Interviewer: The target is a 4Fe-4S dicluster domain-containing protein from a Candidatus Bathyarchaeota archaeon: MRITVDLNKCIGCGACELACSQKNDGAFRISKARIRVDKGPETILRDKKFAVYVCHQCENAPCILSCPQGALFKDSTTGIVKVDEDKCIGCSLCVQACPYNAIWIDALKGKAFKCQICDQVQPPCVNICPRNALSIGGGE

The starting nanobody, numbered sequentially along its chain, is: QVQLVESGGGLVQAGGSLRLSCAASGFGFDIEGMAWYRQAPGKEREWVAAIDFLGDPIKYADSVKGRFTISRDNAKNTVYLQMNSLKPEDTAVYYCYVESRFHYWGQGTQVTVSA

Predicted complex (target, then binder):
């Protein structure tokens, strides 16, 4: 289970970033978003080639394997890869380990954060997308 | 092209003071949170202090509260760490961390506190 992106539908608007940060952090702050849209230079936008960074919920999660504190784990009920903030020391090894560049460190908390699919409860990034480029699951 | 330039590290005796600076440039989006981290030899990188984009909120690790003060100058995109009452256990490479659309780390500046 993951947030699936259809780049052919994406228009690079960034609405998903703002919706995500509002739900998860209570503010419209791109730096707090757990999904990020790289709009790149004007040339990339003119070609409509966007990169979208969001957790792939890897089977053998490198972020879990890299964490010396056991702060990254799979939820036993959902299989979602999550961060236990009480165990996280902010060492950033998981950031370096993620092949999809989809884990970040929150400067004010000193803790790692990433997409956790809003526990599969109405992810606002899916709901807000004007092009329906985002969905939950392995792909329709 | 994003750049983070750290300065102000060095050797100091216990009880002394140092002021670290980190100047940020080349960001295509506004800088939000700024923070300092440190890594002592043989240990994991440790969060030290952070300051949000309007100078508030400010947060410190318990190990440095009352001794270290973080501040920022948004006109210069620069974050500072005033380190007072330094202890040998404060010896580490200190890294600037900047929060924008993506995350960015500086190359680090060495702080060494001799007994």
């Amino acid at each position: 289970m993951r947030i699936t992106v259809d780049l052919n539908k994406c228009i690079g608007c960034g609405a998903c970033e703002l919706a995500c940060s509002q739900k998860n952090d209570g503010a419209f702050r791109i730096s707090k978003a757990r999904i990020r849209v790289d709009k790149g230079p004007e040339t990339i936008l003119r070609d409509k080639k966007f990169a979208v960074y969001v957790c792939h919920q890897c089977e053998n999660a490198p972020c879990i394997l890299s964490c010396p504190q056991g702060a990254l784990f799979k939820d036993s009920t959902t299989g979602i890869v999550k961060v236990d903030e009480d165990k996280c020391i902010g060492c950033s090894l998981c950031v370096q380990a993620c092949p999809y560049n989809a884990i970040w460190i929150d400067a004010l908390k000193g803790k790692a954060f990433k997409c956790q699919i809003c526990d599969q409860v109405q992810p606002p990034c899916v709901n807000i997308c004007p092009r329906n480029a985002l969905s939950i699951g392995g792909g329709e | 092209q994003v750049q983070l330039v750290e300065s102000g590290g060095g050797l100091v005796q216990a009880g002394g003071s140092l002021r670290l600076s980190c100047a940020a440039s080349g960001f295509g989006f506004d800088i939000e949170g700024m923070a300092w981290y440190r890594q002592a030899p043989g240990k994991e990188r440790e969060w030290v202090a952070a300051i949000d984009f309007l100078g508030d909120p400010i947060k410190y690790a318990d190990s440095v509260k009352g001794r270290f003060t973080i501040s920022r100058d948004n006109a210069k995109n620069t974050v500072y760490l005033q380190m007072n009452s330094l202890k040998p256990e404060d010896t580490a490479v200190y890294y600037c961390y900047v929060e924008s659309r993506f995350h960015y780390w500086g190359q680090g500046t060495q702080v060494t506190v001799s007994a």

Designer: Nothing here is measured in a lab; the structures and each swap's effect come from a prediction model.

Interviewer: What does E99Q in CDR3 do?

Designer: It is predicted to diminish binding. E99 forms a salt bridge with target K32 and hydrogen-bonds to the target's A107 backbone, though it sits near the like-charged target D106. With neutral glutamine, the nanobody cannot be placed reliably.

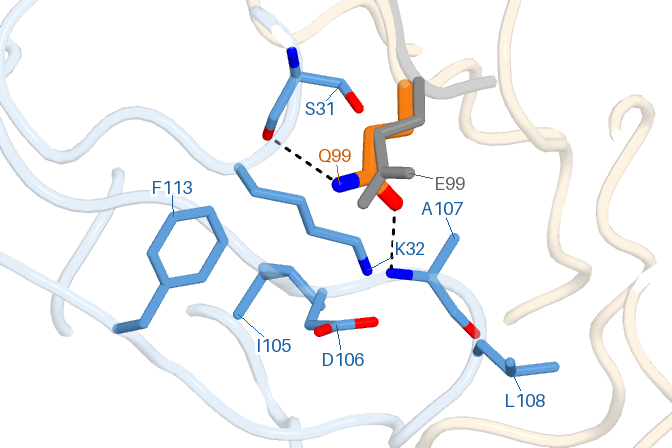
E99Q is shown with the old side chain gray, the new one orange and target residues, including K32, D106 and A107, blue. Only one of the repeated predictions is pictured each time, with dashes for its possible hydrogen bonds; the discussion ignores those that don't recur across predictions.

Interviewer: And G33S in CDR1?

Designer: Predicted affinity falls. Glycine grazes target R29 and A107, and serine adds only a brush with target L108. Neighboring binder E32 loses its salt bridge to target R29, which may outweigh small gains elsewhere.

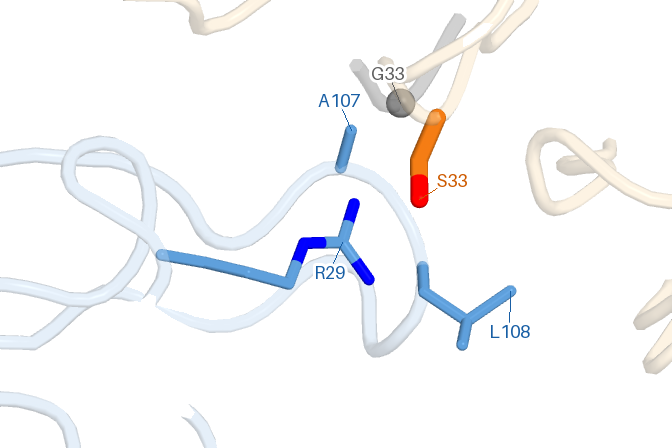
G33S is shown with target R29, A107 and L108.

Interviewer: What about F53Y in CDR2, with E99Q and H103N in CDR3?

Designer: This mutant is predicted to improve binding and becomes the running best. Binder Y53 rests against target R29, as phenylalanine does. Q99 trades the salt bridge for hydrogen bonds to the target's S31 backbone and R36, and meets target W104 and F113. N103 keeps histidine's contacts with target V95 and W104 while adding hydrogen bonds to the backbone of target I103 and I105. Amides both donate and accept hydrogen bonds, which suits exposed backbone, but no single swap can take the credit.

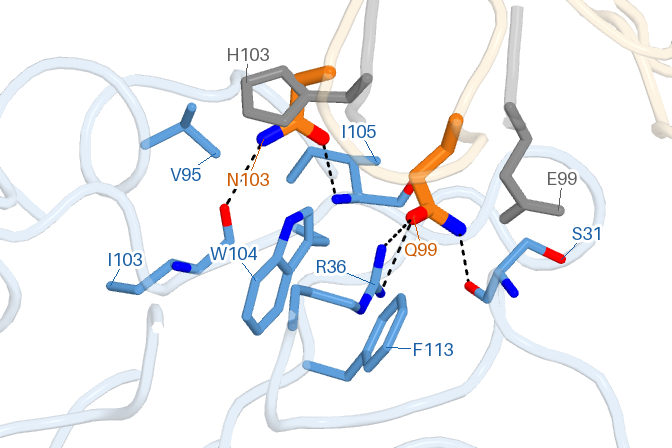
E99Q and H103N are shown with target residues including S31, R36, I103, W104 and I105.

Interviewer: How does A35S in CDR1 fare?

Designer: It is expected to reduce affinity. Serine keeps alanine's contact with target A107 and hydrogen-bonds to its backbone, but binder W47 loses its own bond there. The hydroxyl may simply displace a useful partner.

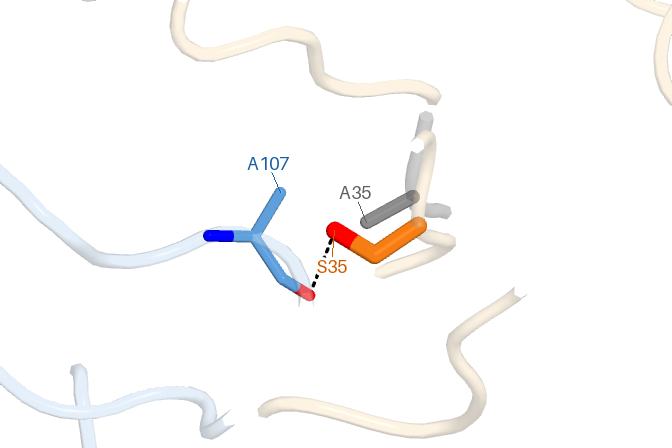
A35S is shown beside target A107.

Interviewer: And I31L, in the same loop?

Designer: Predicted affinity is essentially unchanged, so I31 stays. Either residue hydrogen-bonds to target R29 through its own backbone, which probably makes side-chain shape less important.

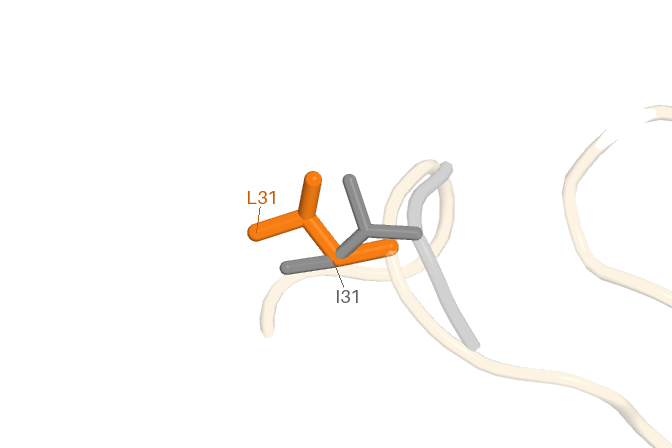
I31L is shown with no target residue near enough to draw.

Interviewer: What happens with A50F in CDR2, plus Q99W and N103W?

Designer: The mutant is expected to be a much weaker binder. In the running best, A50 nestles against target L108 and both amides hydrogen-bond to the target. No dependable complex emerges with the aromatics. Crowding and lost bonds are plausible causes, though the swaps cannot be separated.

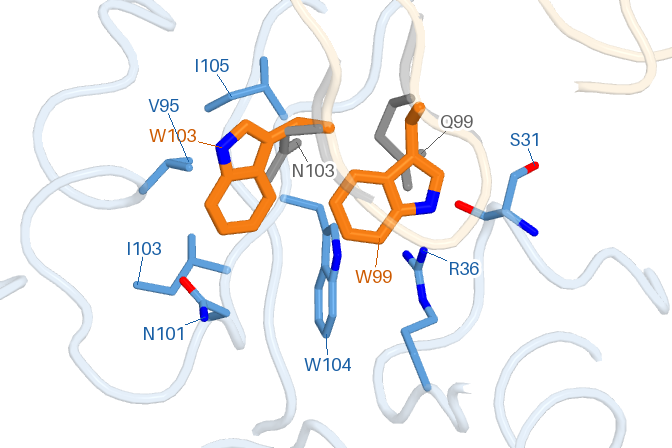
Q99W and N103W are laid onto the earlier design's pose, near target S31, R36, V95 and W104.

Interviewer: What about N103D alone?

Designer: Predicted affinity falls sharply, and the binding arrangement becomes uncertain. Aspartate is about asparagine's size, but it is charged and its side chain cannot donate a hydrogen bond. That probably suits the backbone of target I103 and I105 poorly.

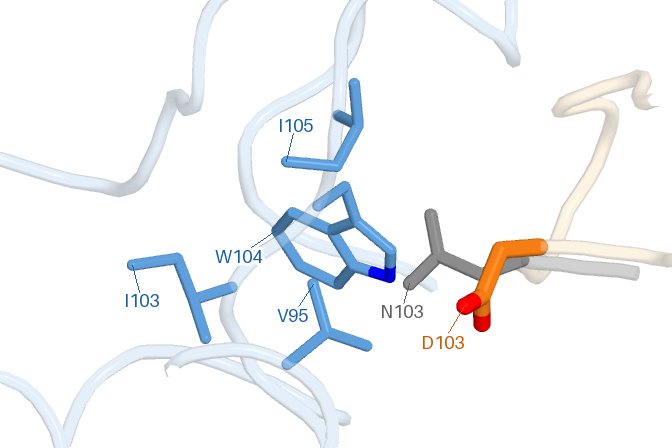
N103D is shown with target V95, I103, W104 and I105.

Interviewer: And F102Y in CDR3?

Designer: It is predicted to impair binding. The ring still lies against target Y53, and the hydroxyl adds a hydrogen bond to target D38, while binder R101 loses its packing against target V37. These contacts do not clearly explain the decline.

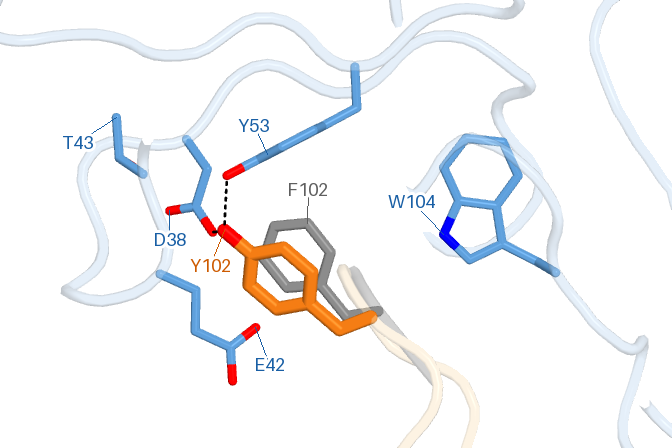
F102Y is shown with target residues including D38, Y53 and W104.

Interviewer: How does F102V compare with the running best?

Designer: It is expected to be a weaker binder. Valine loses the contact with target Y53 and only skims target W104. Gains elsewhere, including a salt bridge from binder D52 to target R29, apparently do not make up for the ring.

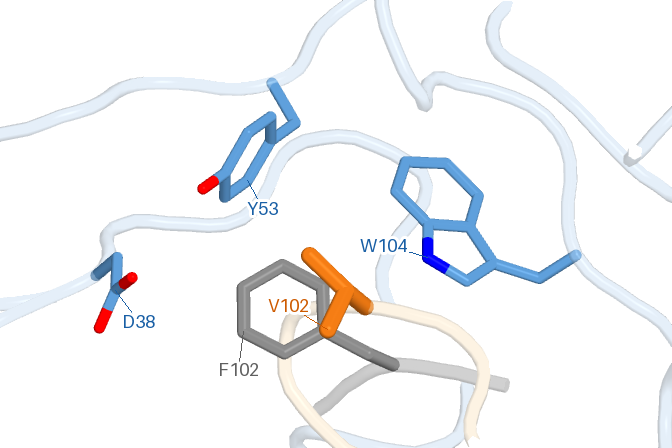
F102V is shown with target D38, Y53 and W104.

Interviewer: What does D52G in CDR2 do?

Designer: It is predicted to boost binding and is carried forward. Aspartate sits against target L108, which glycine hardly reaches. Binder P57 now meets that leucine and binder E32 forms a salt bridge with target K32, although binder A35 and Q99 lose some packing. Removing a charge beside a hydrophobic residue may help, as may letting the loops resettle.

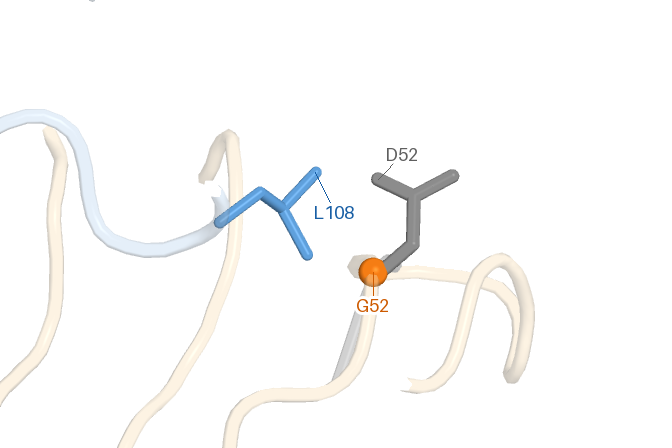
D52G is shown beside target L108.

Interviewer: And N103D on this new background?

Designer: It is expected to reduce affinity greatly. Asparagine still bonds to the backbone of target I103 and I105, whereas aspartate leaves no trustworthy placement. The repeat supports the need for a neutral donor here.

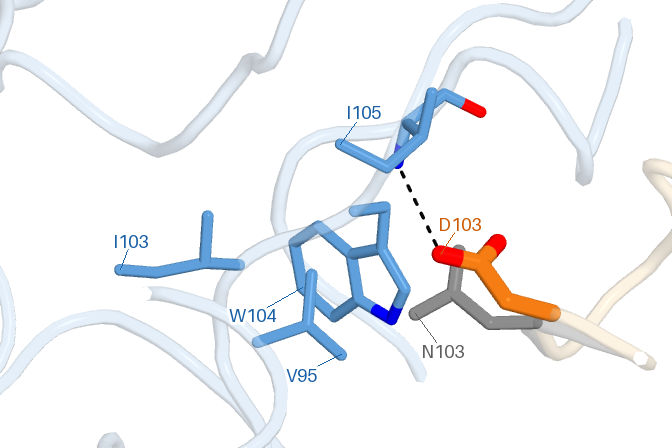
N103D is shown among target V95, I103, W104 and I105.

Interviewer: What about G33F, together with I51V and K59W in CDR2?

Designer: The combination is predicted to impair binding severely. Beforehand, G33 only grazes target A107, as I51 and K59 do target L108. Afterward, the model cannot settle on a complex. The large rings may not fit, but no swap is isolated.

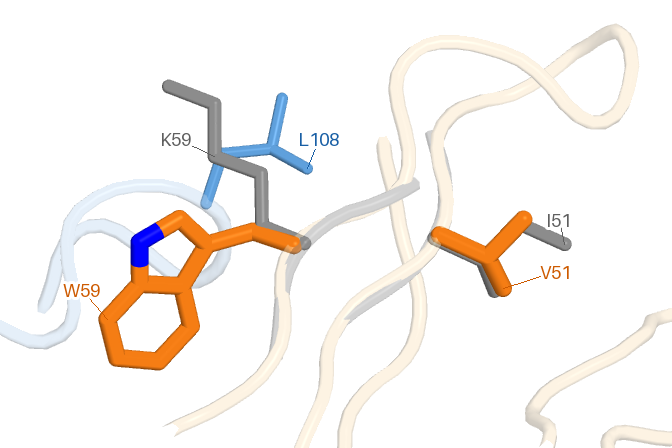
K59W and I51V are laid onto the earlier design's pose beside target L108.

Interviewer: How does F102I fare?

Designer: Predicted affinity falls steeply. Phenylalanine leans on target Y53, while the isoleucine mutant has no convincing docked position. Taken with valine, this suggests that a branched hydrophobic side chain is a poor substitute for a flat ring.

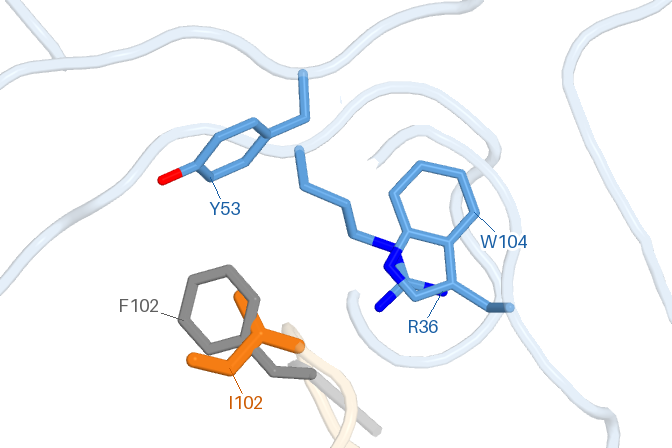
F102I is shown with target R36, Y53 and W104.

Interviewer: What does G33S do in the current running best?

Designer: Here it is expected to enhance affinity, and it is kept. Where glycine just brushes target A107, serine fits against target L108. Binder A35 regains target A107, and Q99 engages target R36 and W104 while leaving target D106. Binder E32 loses its salt bridge to target K32. This swap costs E32 a salt bridge in the starting design too, so that loss alone cannot decide the outcome. The intervening swaps may let serine sit more snugly.

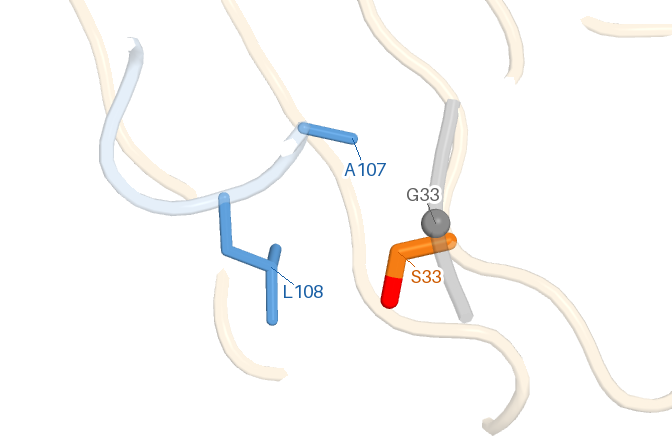
G33S is shown with target A107 and L108.

Interviewer: And Y97N in CDR3?

Designer: It is predicted to diminish binding greatly. Tyrosine covers target I105 and A107 and hydrogen-bonds to the I105 backbone. Asparagine is probably too short for either job, and the mutant's placement is unresolved.

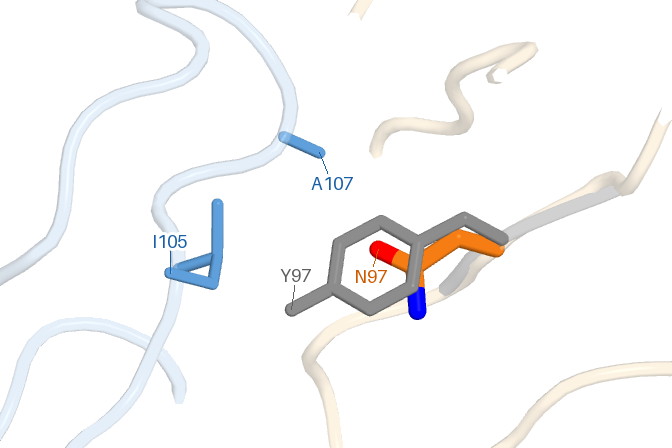
Y97N is laid onto the earlier design's pose beside target I105 and A107.

Interviewer: What about A50S, F102Y and N103G together?

Designer: That mutant is expected to be a far weaker binder, with no reliable complex to inspect. A50S puts a polar group where alanine meets target L108, F102Y alters the ring facing target Y53, and N103G removes the amide that bonds to target backbone. The earlier single swaps make the latter two suspects, but their shares are unknown.

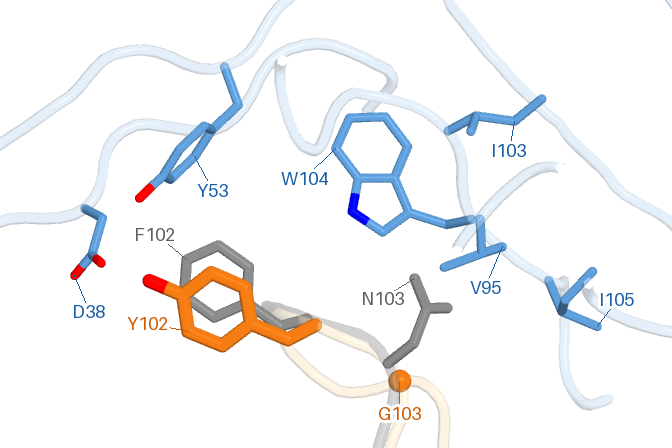
F102Y and N103G are shown with target residues including D38, Y53, I103 and I105.

Interviewer: Which design comes out best overall?

Designer: The one carrying G33S, D52G, F53Y, E99Q and H103N. Its predicted affinity is far above the starting design's, and its modelled interface is moderately confident. Its sequence is: QVQLVESGGGLVQAGGSLRLSCAASGFGFDIESMAWYRQAPGKEREWVAAIGYLGDPIKYADSVKGRFTISRDNAKNTVYLQMNSLKPEDTAVYYCYVQSRFNYWGQGTQVTVSA

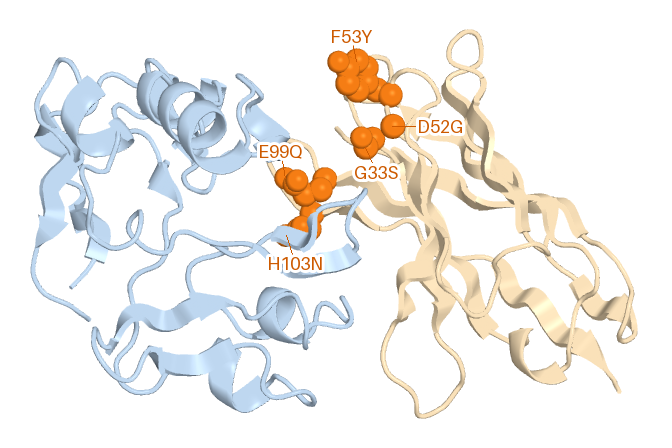
The whole final complex is shown with the target pale blue, the binder pale orange and side chains that differ from the start as orange spheres.

Interviewer: What does this target want from a binder?

Designer: The predictions favor a CDR3 that hydrogen-bonds to the target's backbone while covering nearby hydrophobic side chains. That means tyrosine at 97, asparagine at 103 and, against target Y53, phenylalanine at 102. Glutamine at 99 is favored in company with F53Y and H103N, but not alone. Binder R101 adds a salt bridge to target E17, and framework W47 bonds to the target's A107 backbone, though neither is tested by a swap.

Around target A107 and L108, the predictions favor small, uncharged binder residues: alanine at 35 and 50, glycine at 52, and serine at 33 once the other swaps are present. Position 31 accepts isoleucine or leucine. They disfavor aspartate at 103, a short side chain at 97, tyrosine or branched residues at 102, serine at 35, and several bulky aromatics introduced together.